Student: The target is a nuclear transport factor 2 family protein from Micrococcales.

Target sequence: MTTAQRAVPGGTFAGQYHCCMDRAARIARFIDRQYVSDEGDVRQNVESLFAADLVYHTGEQTLSREDLVVIGTTVRATPQRSRYIEARDFEQQGDVVRWRLSAHLPATDSEDEDLHQESVVTALFGPDEKVIRVWSTPAA

Starting minibinder: QEKIAKNLAAAFPSPEAYRFALAFLRRLKEEGRLEALEKMSFREQLRAFAEDLLEQLEEERRERERQ

A model of the two together, with the target as the first chain:
Amino acid sequence: MTTAQRAVPGGTFAGQYHCCMDRAARIARFIDRQYVSDEGDVRQNVESLFAADLVYHTGEQTLSREDLVVIGTTVRATPQRSRYIEARDFEQQGDVVRWRLSAHLPATDSEDEDLHQESVVTALFGPDEKVIRVWSTPAA
Amino acid sequence: QEKIAKNLAAAFPSPEAYRFALAFLRRLKEEGRLEALEKMSFREQLRAFAEDLLEQLEEERRERERQ
Repeated sequence: MTTAQRAVPGGTFAGQYHCCMDRAARIARFIDRQYVSDEGDVRQNVESLFAADLVYHTGEQTLSREDLVVIGTTVRATPQRSRYIEARDFEQQGDVVRWRLSAHLPATDSEDEDLHQESVVTALFGPDEKVIRVWSTPAA
Repeated sequence: QEKIAKNLAAAFPSPEAYRFALAFLRRLKEEGRLEALEKMSFREQLRAFAEDLLEQLEEERRERERQ
């Protein structure tokens, strides 16, 4: 009577297998719910996917998990129809997921240029099946 | 000013971030507060921008309701 917490064949394997195959889908769902469809609570969505010790690298700066909550709250205040955000070309290898993020930023002043924002984003999953690191790099 | 706006836009996965950042910086310049913002850390700039945007959108909502 010593094996209550030991892995059962198939059960543990199946659970690990399902977690690995879902990672890109979890990221795609987060992006849609947080920034496109406005579904779910901003903080809850962030905390469901990102670890408390998240380090999010963007350009020369770093952001924390709490900064993502600030960003999400701010985006939620904008009209949904004014948003164009597309996540595509997901690639997953083990704990790493990479994708391309596209956004079009229309000018509000006739003298300003529209800005097209393209990025390649890489996420690293940690031991709790949450993202612990992100690197976002502008695409050429 | 444009450099700060691009840094803020890069942090936001929002199509409107650059436009809002430029407007925010223009308002601070008109109020004589741009130099103070430029001395802040990026995280402080980010939070000041987010607060300003939320206030602007709430003011627009109140004005629309008066019509």

Tutor: All structures and binding outcomes here are computed predictions, with no experimental measurements behind them.

Student: In the binder's loop, Pro13 rests on target Tyr35, and Pro15 on target His104 and Leu105. What comes of proline 13 to valine with proline 15 to tyrosine?

Tutor: Predicted binding is about the same, so the starting design remains the template for further substitutions. The variant's pose is uncertain, leaving no contacts to interpret.

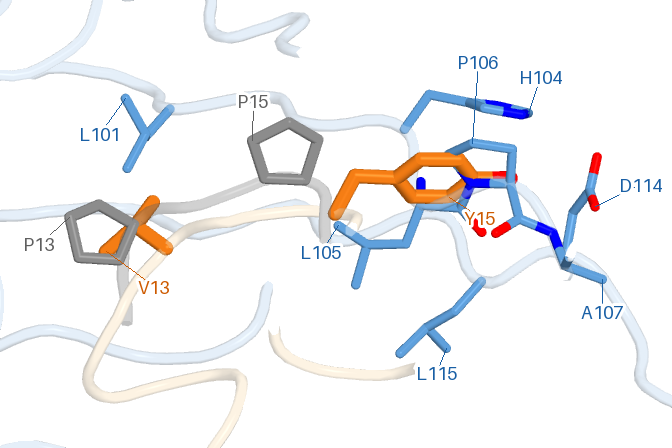
Proline 13 to valine and proline 15 to tyrosine, overlaid on the earlier pose (old gray, new orange), near target His104 and Leu105 (blue). Here and below, any dashes link polar atoms that lie close in one sampled model; the text goes by what most predictions agree on, which may be fewer bonds.

Student: Binder Asn7, in helix 1, grazes target Gln61. What about asparagine 7 to arginine?

Tutor: This variant is expected to be a weaker binder. It has no reliable pose, so the cause is unclear.

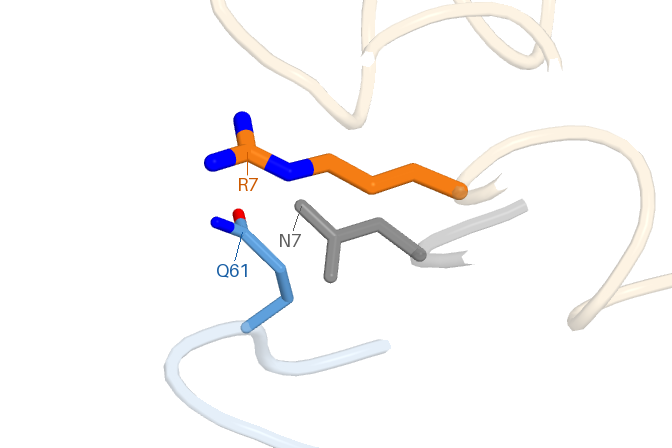
Asparagine 7 to arginine, beside target Gln61.

Student: And arginine 19 to glutamate, where the binder's helix 2 meets target Thr108?

Tutor: A weaker binder is expected. Reversing the charge may be unfavorable near the target's acidic loop, though no dependable pose supports this.

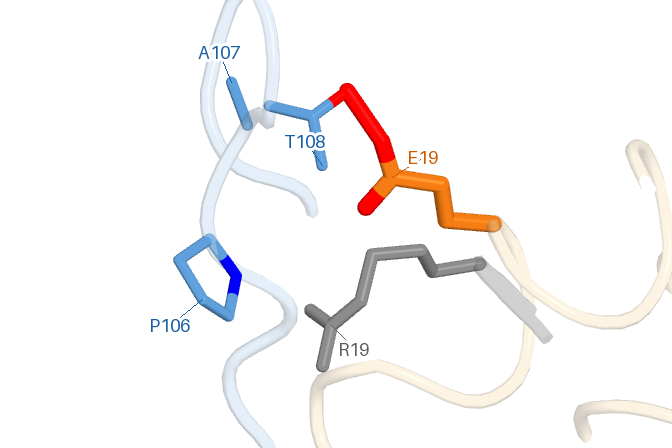
Arginine 19 to glutamate, near target Thr108.

Student: Phe12, in the binder's loop, lies against target Ile71 and Thr74. What does phenylalanine 12 to glutamine do?

Tutor: It is expected to give a weaker binder. The placement is uncertain, but a polar amide probably covers this nonpolar surface less well than the ring.

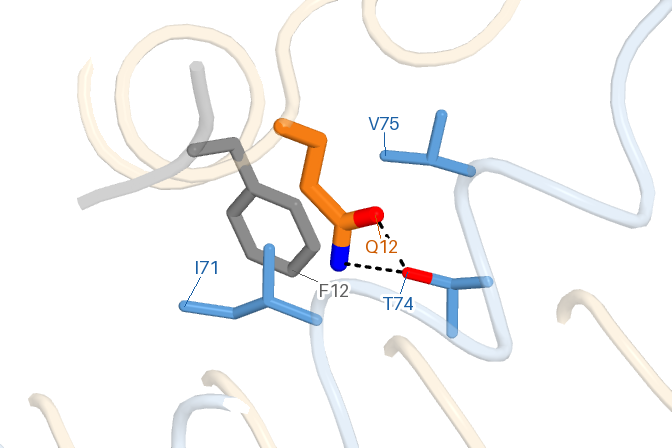
Phenylalanine 12 to glutamine, by target Ile71, Thr74 and Val75.

Student: Binder Leu57, in helix 4, contacts target Ala77 and Thr78. How does leucine 57 to isoleucine fare?

Tutor: The variant is expected to be a stronger binder and becomes the template. Ile57 keeps both partners, while binder Pro15 gains target Ser82 and binder Ala50 gains target Thr74. Branching nearer the backbone may seat the helix differently.

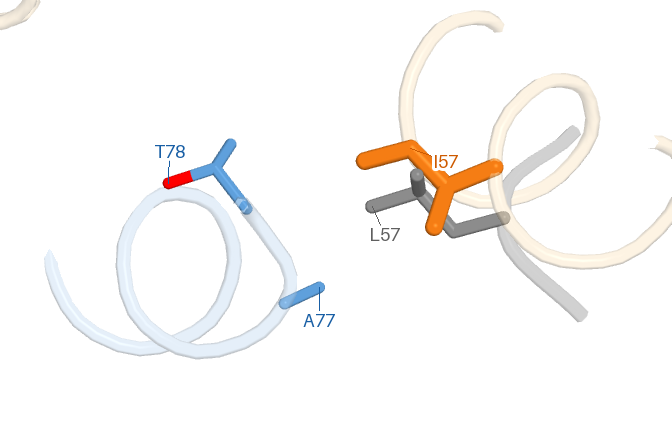
Leucine 57 to isoleucine, against target Ala77 and Thr78.

Student: One turn away, binder Leu53 touches target Thr74. What about leucine 53 to tyrosine?

Tutor: A much stronger binder is expected, so Tyr53 is kept. It reaches target Thr78 as well as Thr74, and a hydroxyl-tipped ring plausibly suits these partly polar threonines. In the binder's loop, Phe12 gains a backbone hydrogen bond to target Gln117, and Pro15 trades target Ser82 for Leu115.

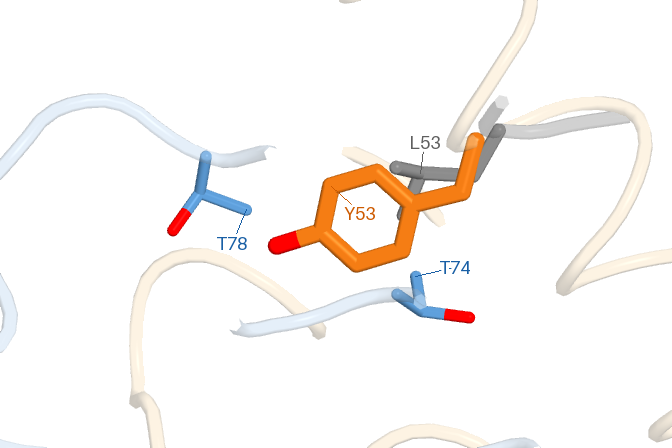
Leucine 53 to tyrosine, against target Thr74 and Thr78.

Student: Binder Ala11, in helix 1, brushes target Thr58, Leu63 and Ile71. And alanine 11 to serine?

Tutor: That is expected to be a much weaker binder. Serine still skims Leu63 and Ile71, but binder Phe12 loses its bond to target Gln117. A hydroxyl is probably costly in this hydrophobic spot.

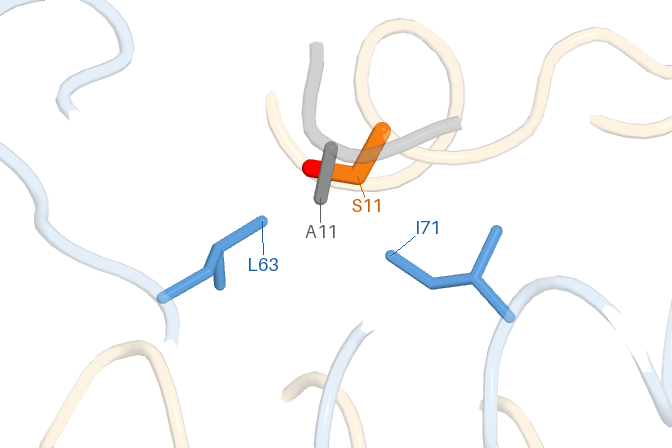
Alanine 11 to serine, near target Leu63 and Ile71.

Student: In the binder's helix 4, Arg43 forms a salt bridge with target Asp67, while Arg61 has no steady partner. What of arginine 43 to lysine with arginine 61 to isoleucine?

Tutor: Together they are expected to make a much weaker binder. No trustworthy pose emerges, and neither substitution can be blamed alone.

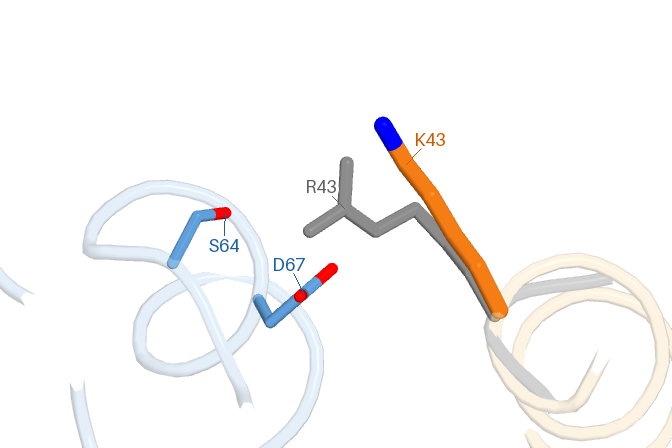
Arginine 43 to lysine, overlaid on the earlier pose near target Ser64 and Asp67.

Student: Binder Leu54, also in helix 4, leans on target Thr74. What follows from leucine 54 to tyrosine?

Tutor: The expectation is a much weaker binder. Tyrosine meets target Ala77 instead, and binder Phe12 loses its backbone bond. The ring may be too bulky here.

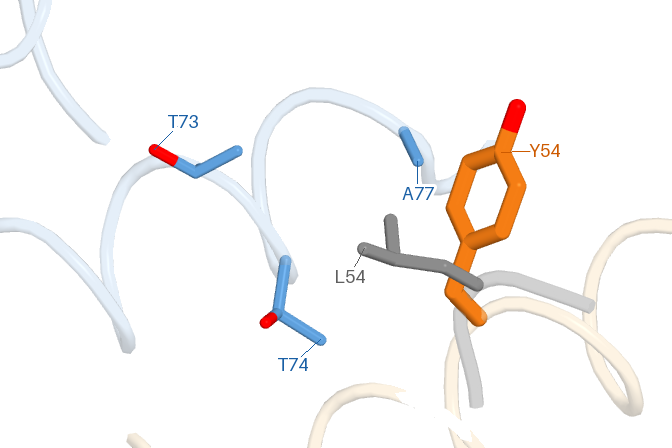
Leucine 54 to tyrosine, by target Thr74 and Ala77.

Student: Binder Pro13 now touches target Tyr35 and Val75. What about proline 13 to leucine?

Tutor: It is expected to be a far weaker binder, with no settled pose. Proline's compact ring may suit the site, although valine is tolerated in the earlier paired variant.

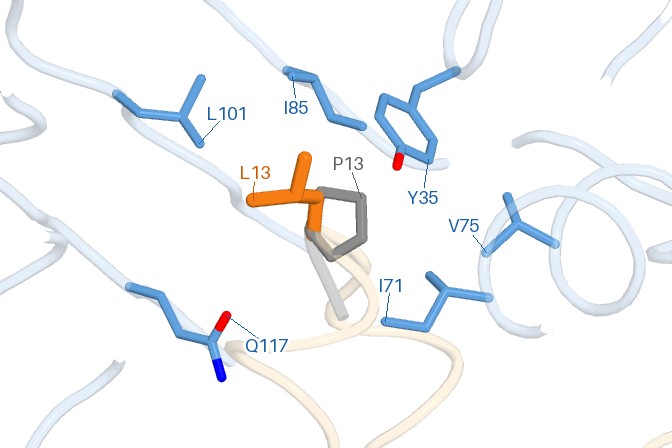
Proline 13 to leucine, near target Tyr35, Val75 and Ile85.

Student: And tyrosine 53 to phenylalanine, where the binder covers target Thr74 and Thr78?

Tutor: A much weaker binder is expected. The ring keeps both threonines, but the binder's loop loses contacts with target Val75, Leu115 and Gln117. Only the hydroxyl is removed, which suggests it helps position the whole binder.

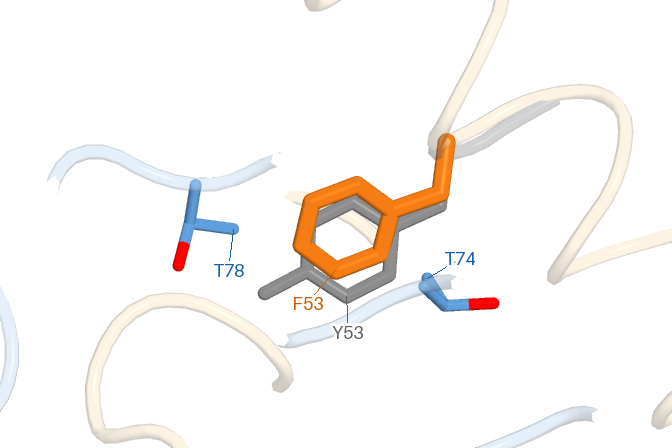
Tyrosine 53 to phenylalanine, against target Thr74 and Thr78.

Student: Binder Ile57 sits on target Ala77 and Thr78. What does isoleucine 57 to serine give?

Tutor: This variant is expected to be a weaker binder. Serine only grazes target Thr78 and Pro79, probably offering too little nonpolar surface, even though binder Ala10 gains a backbone hydrogen bond to target Thr58.

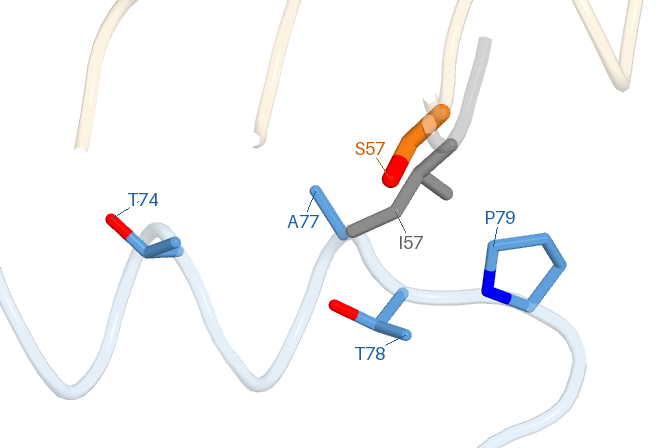
Isoleucine 57 to serine, near target Ala77, Thr78 and Pro79.

Student: Binder Arg43 pairs with target Asp67, and its helix neighbor Leu46 touches target Asp67 and Ile71. What about arginine 43 to lysine with leucine 46 to arginine?

Tutor: The pair is expected to yield a much weaker binder. Burying a charge beside Ile71 could be costly, but the pose is unreliable and the two effects cannot be separated.

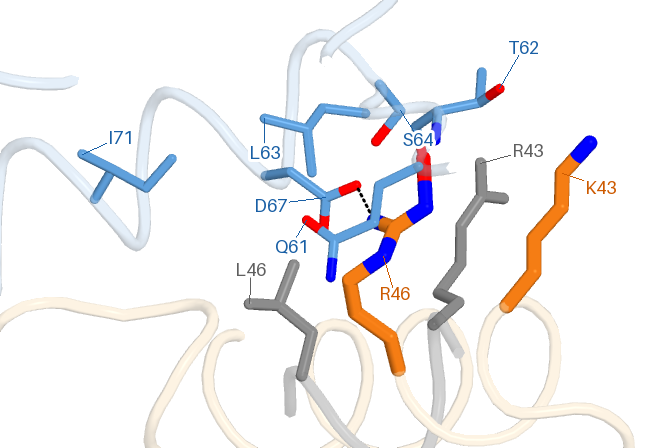
Arginine 43 to lysine and leucine 46 to arginine, near target Asp67 and Ile71.

Student: Ser14, in the binder's loop, just reaches target Gln117. How does serine 14 to leucine fare?

Tutor: It is expected to be a stronger binder, and Leu14 joins the template. Leucine lies against target Val75, Thr78 and Arg83, likely covering surface that serine cannot. Binder Tyr53 now hydrogen bonds to Thr78, while binder Ile57 loses its packing.

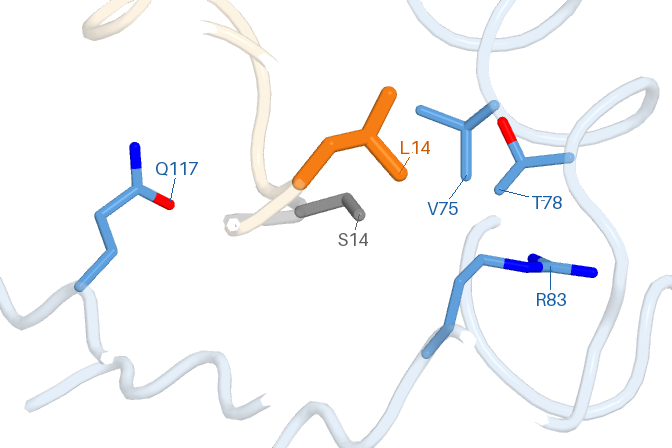
Serine 14 to leucine, among target Val75, Thr78, Arg83 and Gln117.

Student: What about leucine 46 to tyrosine, where the binder meets target Asp67 and Ile71?

Tutor: That is expected to be a much weaker binder. Tyrosine keeps Asp67 but exchanges Ile71 for target Val70, which binder Arg47 loses. The larger ring may crowd its neighbors.

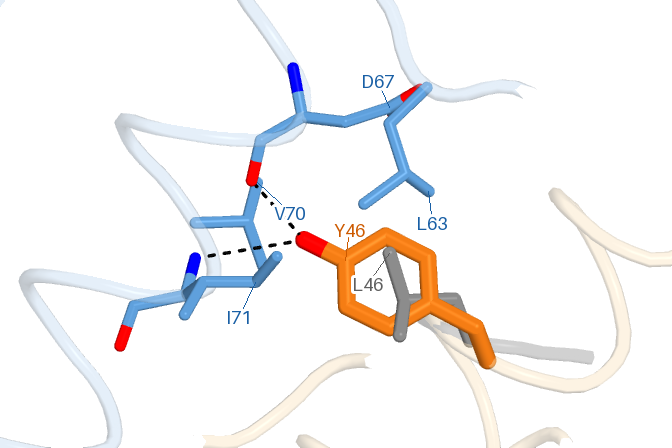
Leucine 46 to tyrosine, by target Asp67, Val70 and Ile71.

Student: And arginine 43 to phenylalanine, at the binder's salt bridge to target Asp67?

Tutor: A comparable binder is expected, so the template stays. Phenylalanine hardly touches Asp67, while binder Ala11 gains target Leu63 and binder Pro15 gains target Gln117. This bridge seems dispensable, perhaps because binder Arg47 also pairs with Asp67.

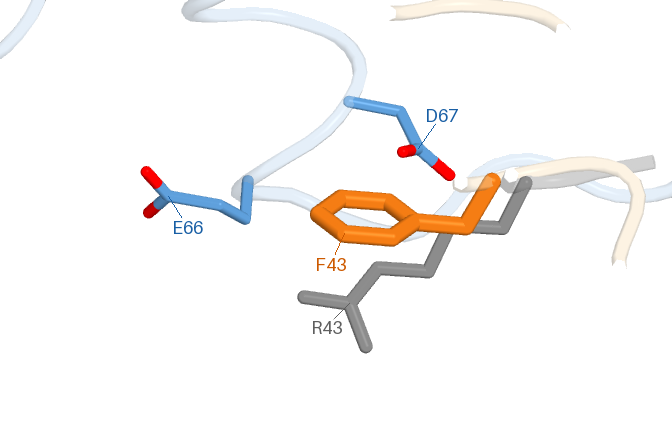
Arginine 43 to phenylalanine, near target Glu66 and Asp67.

Student: Binder Phe12 touches target Ile71 and Thr74 and bonds to Gln117; binder Arg47 bridges to target Asp67 and touches Val70. What of phenylalanine 12 to leucine with arginine 47 to methionine?

Tutor: This variant is expected to be a far weaker binder. Leu12 keeps the same partners, whereas Met47 has no steady contact. That points toward the lost salt bridge, though neither substitution is isolated.

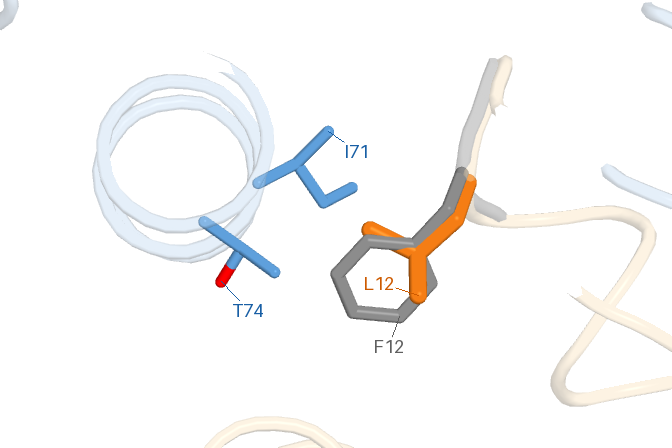
Phenylalanine 12 to leucine, against target Ile71 and Thr74.

Student: Binder Ala11 skims target Thr58, Leu63 and Ile71, and binder Pro15 nestles against target Ala103, His104, Leu105 and Leu115. What about alanine 11 to valine with proline 15 to glycine?

Tutor: A much weaker binder is expected. Val11 presses on Leu63 and Ile71, but Gly15 scarcely meets the target's strands, and binder Phe12 loses its backbone bond. Losing proline's surface and rigidity is a plausible cause, though valine may contribute.

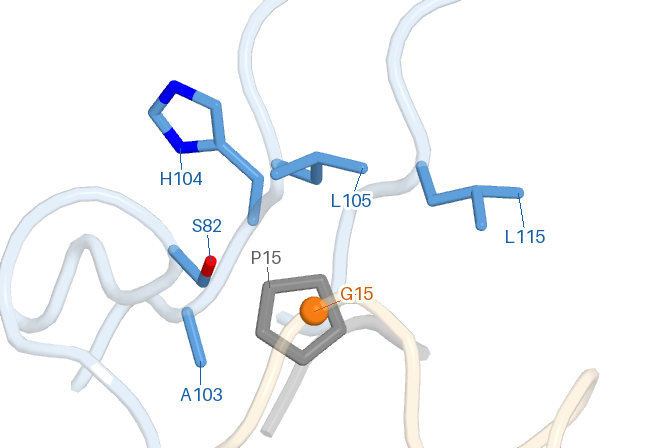
Proline 15 to glycine, near target His104, Leu105 and Leu115.

Student: In the binder's helix 4, Phe42 rests on target Gln61 and Leu63, and Leu54 now only brushes target Thr74 and Ala77. What about phenylalanine 42 to tryptophan with leucine 54 to isoleucine?

Tutor: The variant is expected to be a stronger binder, and both substitutions are kept. Trp42 retains its partners and adds a hydrogen bond to the backbone of target Thr62, presumably through its ring NH. Ile54 settles against Thr74 and Ala77. Either change, or both, could explain the gain.

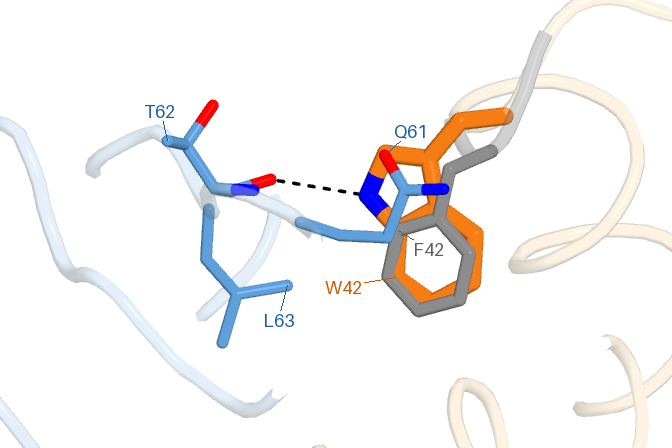
Phenylalanine 42 to tryptophan, by target Gln61, Thr62 and Leu63.

Student: Which design is best overall?

Tutor: This last one, expected to be a much stronger binder than the start. It carries Leu14, Trp42, Tyr53, Ile54 and Ile57.

Final sequence: QEKIAKNLAAAFPLPEAYRFALAFLRRLKEEGRLEALEKMSWREQLRAFAEDYIEQIEEERRERERQ

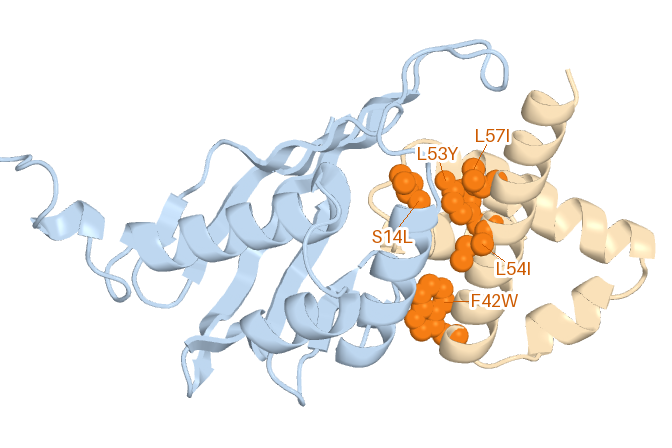
The final complex, with the target pale blue, the binder pale orange and the substituted side chains as orange spheres.

Student: What does this target want from a binder?

Tutor: The predictions favor a nonpolar binder loop: Phe12 on target Ile71 and Thr74, Pro13 and Leu14 around target Val75, and Pro15 on the target's strands, with backbone hydrogen bonds to target Gln117.

Along the binder's helix 4, they favor Tyr53 with its hydroxyl at target Thr78, aliphatic side chains at 46, 54 and 57, and probably Trp42 beside target Thr62 and a positive charge at 47 facing target Asp67. They disfavor polar replacements such as serine at binder positions 11 and 57 or glutamine at 12, as well as tyrosine at 46 or 54, leucine at 13, arginine at 7 and glutamate at 19.